Side-chain swaps in a minibinder against a bacterial DUF1788 protein

The target was a bacterial protein containing a DUF1788 domain, and the sequence used may be only one domain of it.

Target sequence: MDKFNQARLKYKPTVIKYLLVAETPPKSDSNRFFYFEYVDKQDSLFLEIMKVLYPIETSSLSIKEIRLKKEEFLNRFKTDGFYLIDSLDKPFEEKYSSRQKIELIRKGQVDLLSKITKLLSSETKVILIASPVYKANIEFLKANKVPVINSEFIDFPGSGGQKKFREKMWSILNNI

The binder was a miniprotein of 63 residues, which served as the first template. Each mutant was made from the template, the best design up to that point, and compared with it.

Starting binder: SQNFTAKQLIALIIETIAQIEKLAASPEGKTPEGKDQIDHLKFVVGYLLHRLRKQIRKEAAAQ

Co-folded model of the target and the binder:
């Protein structure tokens, strides 16, 4: 089991209420991952998810302070029934266009369905993050009765997408 | 999440609006990072108003 899967399993809830599906894990030599407790730079996905889920707690903290409290936030994320997986098991080997990313992710859709199915309970709702993940998987997952609750893609919260990510995630989580 | 009274939520909203105003008036608020922080604080105000609406109904029902 690789270091990314080991880190993810530490924070897997017994019953998953919300299953978040992102693109790919980082490259194998990376020290940055959503589920790594100690990182040299805060990843934008972790930071923005915590801002949406725990607005009061994060509004009083700097980015550095949130990074230093990462284990506490991950434990709360787990306790609240949130779990995050990636659409693919390996990072992109090259810089790909959006269309190329969609095609690569689509090729993995049967494996993704298998991963999701093993994780679902009757309570679980699925949220797809990033445009390529949504575009590649939405029709296939709905045809297979996966309970995807986003009606549109949710922006990846990187450079320039943070405001839309917060708005769309909050809307979905509050049934708006 | 933490239990807050309606009074506590109102106080948090007032504090957050003050933070938005202070940052917007500062040089930091004109940077891309500062503009995003203002957007984040506006999101927090929206969240607190959502919580306040629910808490007001809860406190009224307890009377």
């Amino acid at each position: 089991m690789d270091k990314f899967n080991q880190a993810r399993l530490k924070y897997k809830p017994t019953v998953i209420k919300y299953l978040l599906v992102a693109e790919t894990p980082p490259k194998s030599d990376s020290n940055r991952f959503f589920y790594f407790e100690y990182v040299d730079k805060q990843d934008s996905l972790f930071l923005e998810i915590m801002k949406v889920l725990y607005p009061i707690e994060t509004s009083s903290l700097s980015i550095k302070e949130i990074r230093l409290k990462k284990e506490e936030f991950l434990n709360r994320f787990k306790t609240d029934g949130f779990y995050l997986i990636d659409s693919l098991d390996k990072p992109f080997e090259e810089k790909y266009s959006s269309r190329q990313k969609i095609e690569l992710i689509r090729k993995g859709q049967v494996d993704l369905l298998s991963k999701i199915t093993k994780l679902l309970s009757s309570e679980t709702k699925v949220i797809l993050i990033a445009s390529p993940v949504y575009k590649a998987n939405i029709e296939f997952l709905k045809a297979n009765k996966v309970p995807v609750i986003n009606s549109e893609f949710i922006d990846f919260p990187g450079s320039g997408g943070q405001k839309k990510f917060r708005e769309k995630m909050w809307s979905i989580l509050n049934n708006i | 999440s933490q239990n807050f009274t309606a009074k506590q939520l109102i106080a948090l909203i007032i504090e957050t609006i003050a933070q938005i105003e202070k940052l917007a008036a500062s040089p930091e608020g004109k940077t891309p990072e500062g503009k995003d922080q203002i957007d984040h604080l506006k999101f927090v105000v929206g969240y607190l108003l959502h919580r306040l609406r629910k808490q007001i109904r809860k406190e009224a029902a307890a009377q």

The site on the target was mostly helical. One stretch supplied nonpolar V52, P55 and I56, flanked by E48, K51, T58 and S59, and another supplied Q162, K163, R166, W170 and N174. The binder met this surface mainly through its second helix. All the structures and outcomes here came from a prediction model, not from measurement, and real binding may differ.

1. We began with two swaps in the binder's second helix, D39→Q and F43→Q. D39 had rested against target K163, while F43 had reached target V52, P55, R166 and W170. The mutant scored far below the template. Q43 hydrogen-bonded to R166 and kept W170 but gave up V52 and P55, Q39 only grazed K163 and R166, and binder H50 lost W170. An amide was probably a poor substitute for a ring in this partly nonpolar spot, though the two swaps could not be separated.

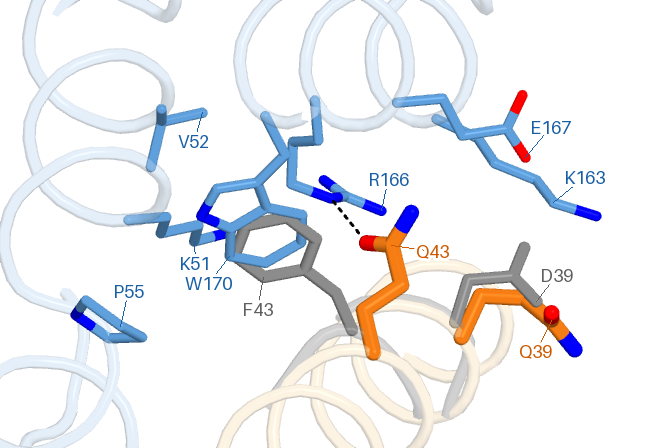
F43→Q and D39→Q near target V52, P55, K163, R166 and W170, with old side chains in gray, new ones in orange and target residues in blue. Only one of the repeated predictions is pictured each time, with dashes for its possible hydrogen bonds; the text counts only contacts that most of the models share.

2. The next mutant combined D36→W and D39→W. Binder D36 had formed a salt bridge with target R166, close to the like charge of target E48, and D39 had touched target K163. Predicted affinity decreased sharply. The model could not place this binder with confidence, so there were no reliable contacts to read. Trading two small acids for bulky rings beside a basic patch may have cost both charge pairing and fit.

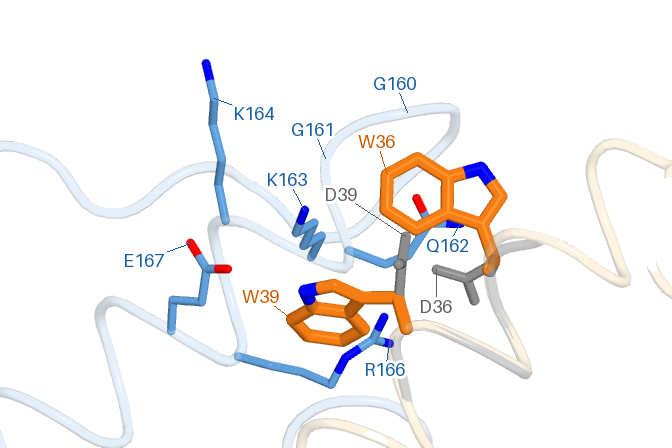
D36→W and D39→W, laid onto the template's pose, near target Q162, K163 and R166.

3. In the binder's opening loop came S1→D and F4→G. S1 had only brushed target R76, and F4 had lain against target I56. This pair ranked worse. Neither new residue held a steady contact with the target. Glycine has no side chain with which to cover I56, the likelier explanation, although D1 may have contributed.

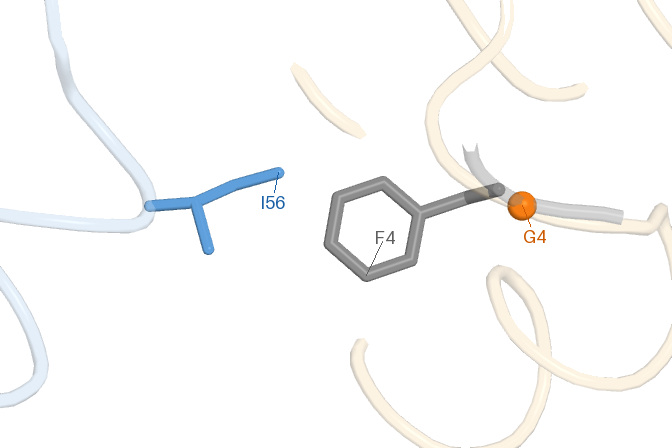
F4→G beside target I56.

4. Q19→N, in the binder's first helix, was paired with L48→Y in the second. Q19 had skimmed target S59, and L48 had sat against target I56. The modelled interaction got much weaker. N19 had no lasting contact, Y48 still met I56, and binder F43 lost target P55. The larger tyrosine may have disturbed how the helix lay, but these modest changes did not fully explain the drop.

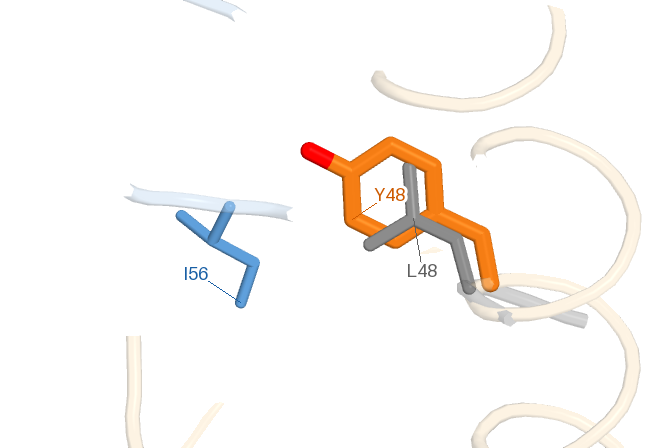
L48→Y beside target I56.

5. L12→P changed a residue in the binder's first helix that had been in faint contact with target I56. The mutant came out far behind in the prediction. P12 made no steady contact, and binder F4 also lost I56. Proline lacks the backbone hydrogen that a helix needs, so it probably distorted this helix and displaced the loop before it.

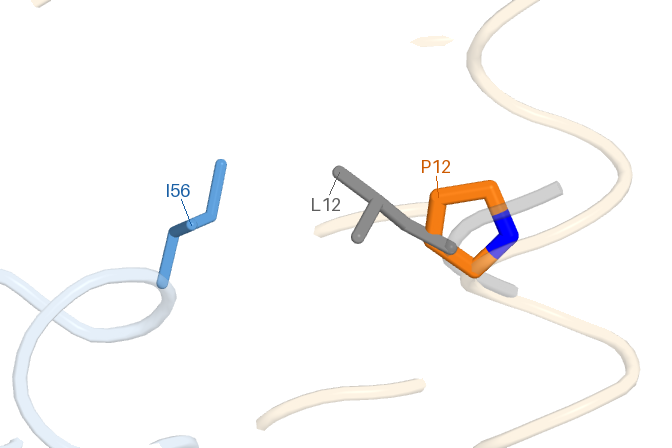
L12→P near target I56.

6. Two binder side chains grew with D36→E and Y47→W. D36 had paired with target R166, and Y47 had covered target P55 and I56. The result scored below the template. E36 kept the salt bridge, stayed near target E48 and added Q162, while W47 added target W170 to the old contacts. Elsewhere, binder D39 lost K163, H40 lost R166 and F43 lost P55. The extra bulk seemed to gain local contacts at the neighbours' expense, though neither swap could be singled out.

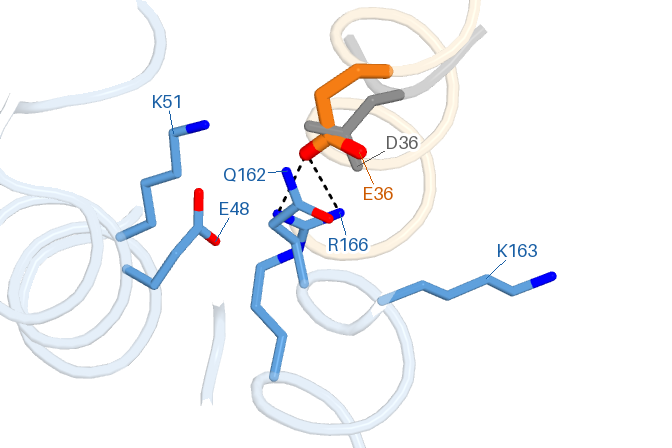
D36→E among target E48, K51, Q162, K163 and R166.

7. F43→W was tried alone, at the binder position that had spanned target V52, P55, R166 and W170. Predicted affinity decreased. W43 retained P55 and W170 but not V52 or R166. Since glutamine had also lost V52, this spot appeared to suit the size and shape of phenylalanine, and being aromatic was not enough.

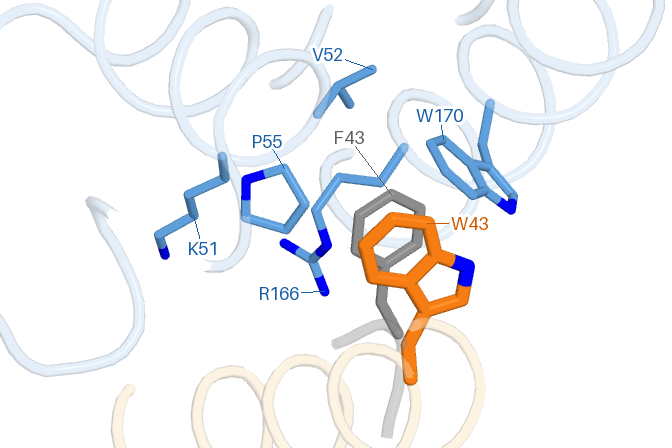
F43→W among target V52, P55, R166 and W170.

8. Y47→D put a short acid in place of the binder ring that had lain over target P55 and I56. This mutant ranked better and became the template. D47 stayed against P55 and hydrogen-bonded to target W170, whose ring NH can donate to a carboxylate. Binder R51 now reached I56, although F43 lost P55. The likely gain was a specific polar bond, with R51 taking over the cover that tyrosine had given I56.

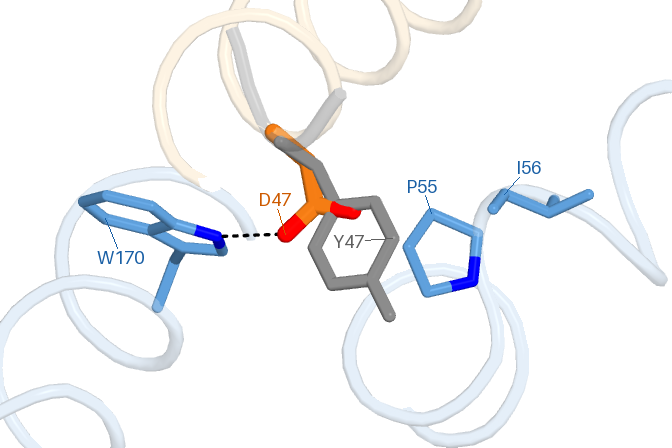
Y47→D beside target P55, I56 and W170.

9. D47→F then changed the same position, where aspartate had touched target P55 and bonded to W170. The modelled interaction got weaker. F47 lay against P55 and I56, and binder F43 regained P55, but the hydrogen bond was gone and binder R51 left I56. Phenylalanine behaved much as tyrosine had, suggesting that the arrangement around D47 was worth more than a ring here.

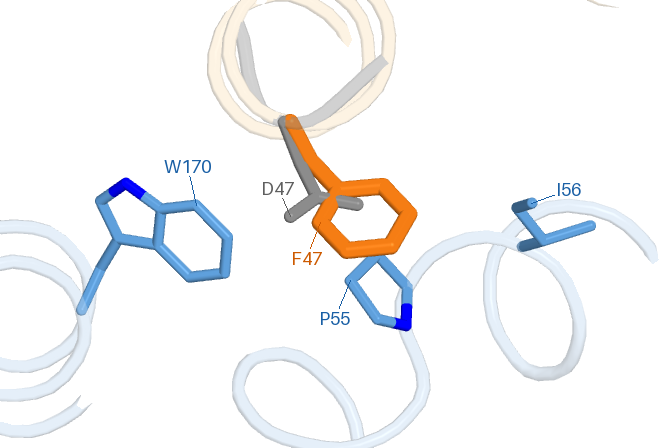
D47→F beside target P55, I56 and W170.

10. With L41→N we came to a second-helix residue that had only grazed target S59. The mutant scored far below the template. N41 hydrogen-bonded to the backbone of S59, while binder D36 gained a salt bridge to target K51, Q37 bonded to the backbone of target T58, and H40 met P55. However, binder F43 lost V52 and R166, and D47 lost P55. The new bonds apparently did not repay the loosened central packing, and leucine may also have been supporting the binder's own fold.

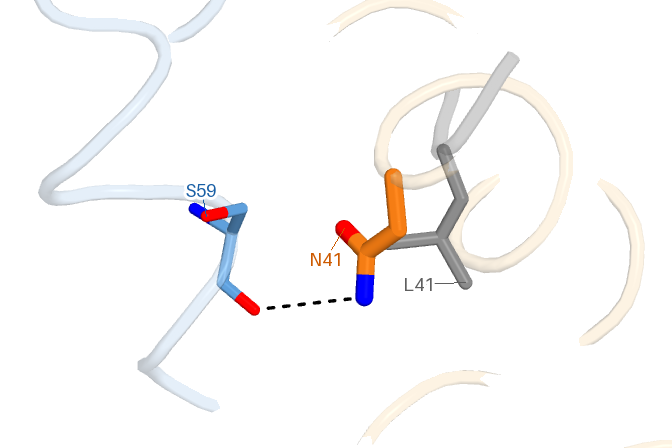
L41→N beside target S59.

11. F4→Y and H40→F came together. Binder F4 had rested on target I56, and in this template H40 had touched only target K51. Predicted affinity increased, and both swaps were carried into a new template. Y4 kept I56, F40 spread across target K51, T58, S59 and R166, and binder F43 recovered P55. A nonpolar ring can lie well along the carbon stems of lysine and arginine. The contacts pointed toward F40, but neither swap was tested alone.

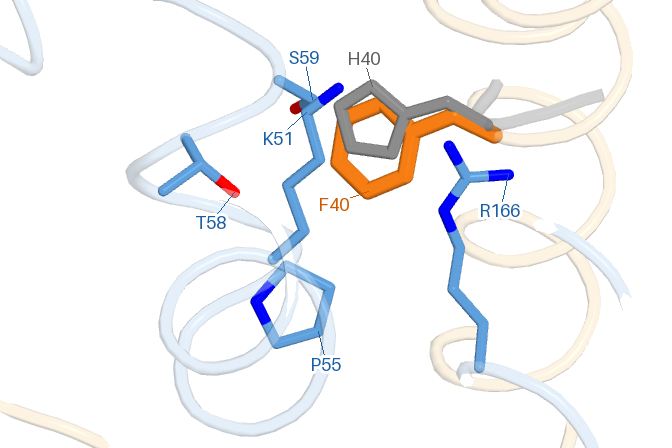
H40→F among target K51, P55, T58, S59 and R166.

12. Y4→I and R51→V replaced two binder residues that had both leaned on target I56. This mutant ranked far worse. The binder took a different pose, in which I4 had no steady partner and V51 just brushed target N174. The shorter, branched side chains probably could not reach I56, and losing both contacts at once may have unseated this end of the binder.

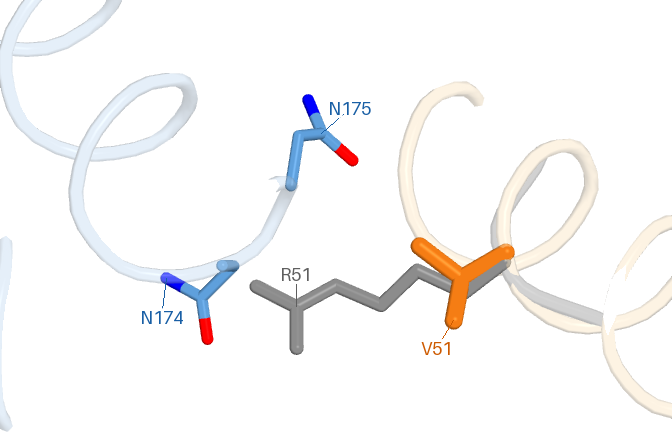
R51→V near target N174 and N175, with the old binder laid onto the new pose.

13. D36→P altered the binder acid that had bridged to target R166 while lying near E48. The modelled interaction became much weaker. The pose changed, leaving P36 in only glancing contact with R166. Any relief from repulsion by E48 was evidently outweighed, whether by the missing salt bridge, by proline straining the helix, or by both.

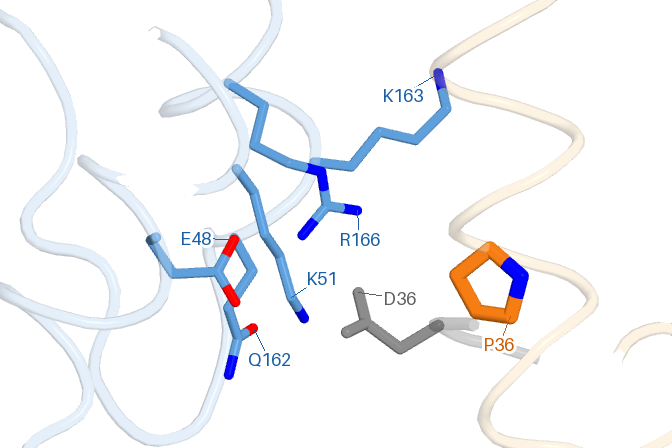
D36→P among target E48, K51, Q162, K163 and R166.

14. Next were Q19→H and V44→I. Binder Q19 had skimmed target S59, and V44 had fitted against target P55 and S59. In the prediction, the pair came out far behind. The pose shifted: H19 met target I56, I44 touched P55 and W170, binder F40 gained V52 and W170, and binder E33 reached target I63. Meanwhile, binder Y4 and L12 both lost I56. One extra carbon at position 44 may have been too much for a snug spot, but H19 could equally have driven the shift.

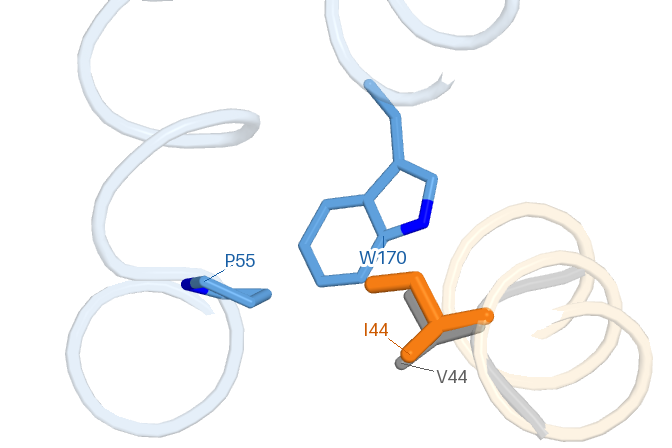
V44→I near target P55 and W170, with the old binder laid onto the new pose.

15. F40→D exchanged the binder ring lying across target K51, T58, S59 and R166 for an acid. Predicted affinity fell steeply. D40 formed salt bridges with K51 and R166, and binder H50 gained target N174. But T58 and S59 lost their contact with position 40, binder D36 lost its bridge to R166, and L12 lost I56. The new acid seemingly competed with D36, and charge pairing did not make up for the ring's broad packing.

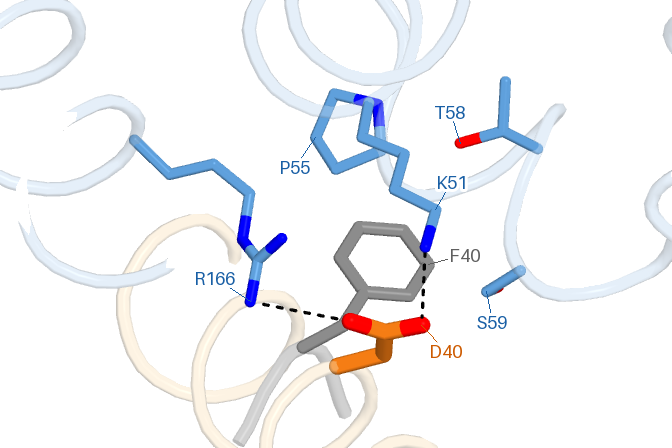
F40→D among target K51, P55, T58, S59 and R166.

16. L41→A trimmed the binder leucine that had lightly touched target S59. It ranked worse than the template. A41 made no steady contact with the target, and so small a loss hardly explained the result. Taken with the asparagine mutant, it suggested that leucine helped hold the binder's own helices in place.

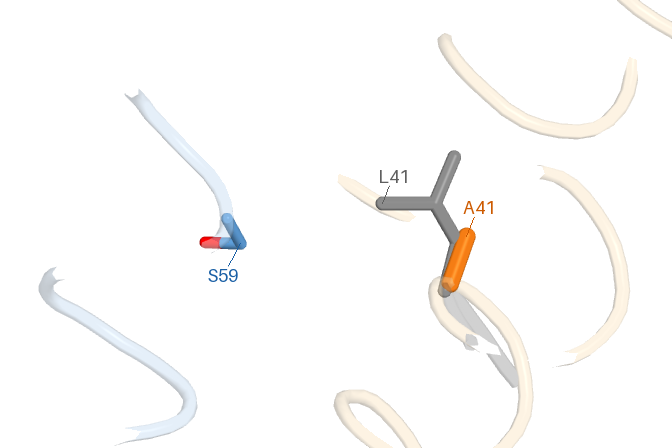
L41→A beside target S59.

17. Q19→E was combined with D39→N. Binder Q19 had been at the fringe of target S59, and D39 had lain against target K163. The mutant scored about level with the template, which was kept. E19 had no steady contact, and N39 only brushed K163 and R166. Both positions seemed to tolerate swaps of similar shape, unless opposing effects had cancelled.

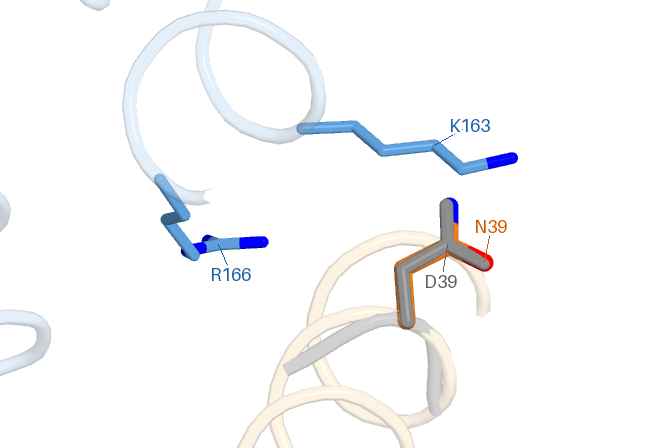
D39→N near target K163 and R166.

The best design overall was mutant 11, carrying F4→Y, H40→F and Y47→D. It ranked far better than the starting binder, and its interface was predicted with confidence.

Final binder: SQNYTAKQLIALIIETIAQIEKLAASPEGKTPEGKDQIDFLKFVVGDLLHRLRKQIRKEAAAQ

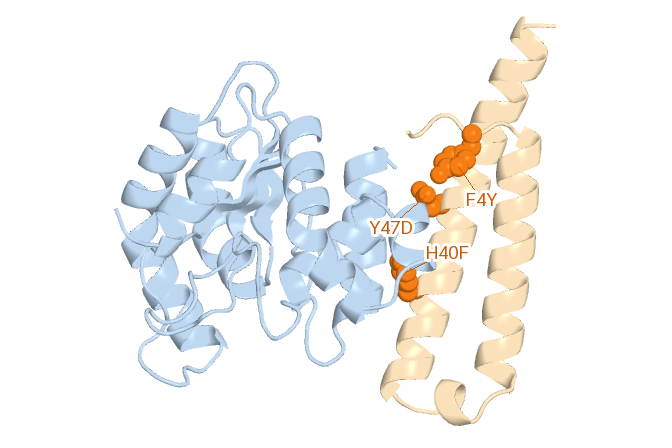
The whole final complex, with the target in pale blue, the binder in pale orange and the side chains that differ from the start as orange spheres.

So what did this target want from a binder? The predictions favored a nonpolar centre on the second helix, with phenylalanine at 40 across target K51, T58, S59 and R166, and phenylalanine at 43 between V52, P55, R166 and W170. The small V44 sat against P55 and S59, though it was never changed alone. Target I56 was best kept covered, by a ring at binder position 4 together with L12, L48 and R51.

Around that centre, the predictions favored short acids in particular places: binder D36 pairing with target R166, and D47 bonding to W170, which binder H50 also touched. Leucine was preferred at 41 despite its slight contact with the target, while positions 19 and 39 appeared to accept conservative swaps. They disfavored proline in either helix, tryptophan at 43, a ring at 47, an acid at 40, and new polar bonds gained at the cost of the central packing.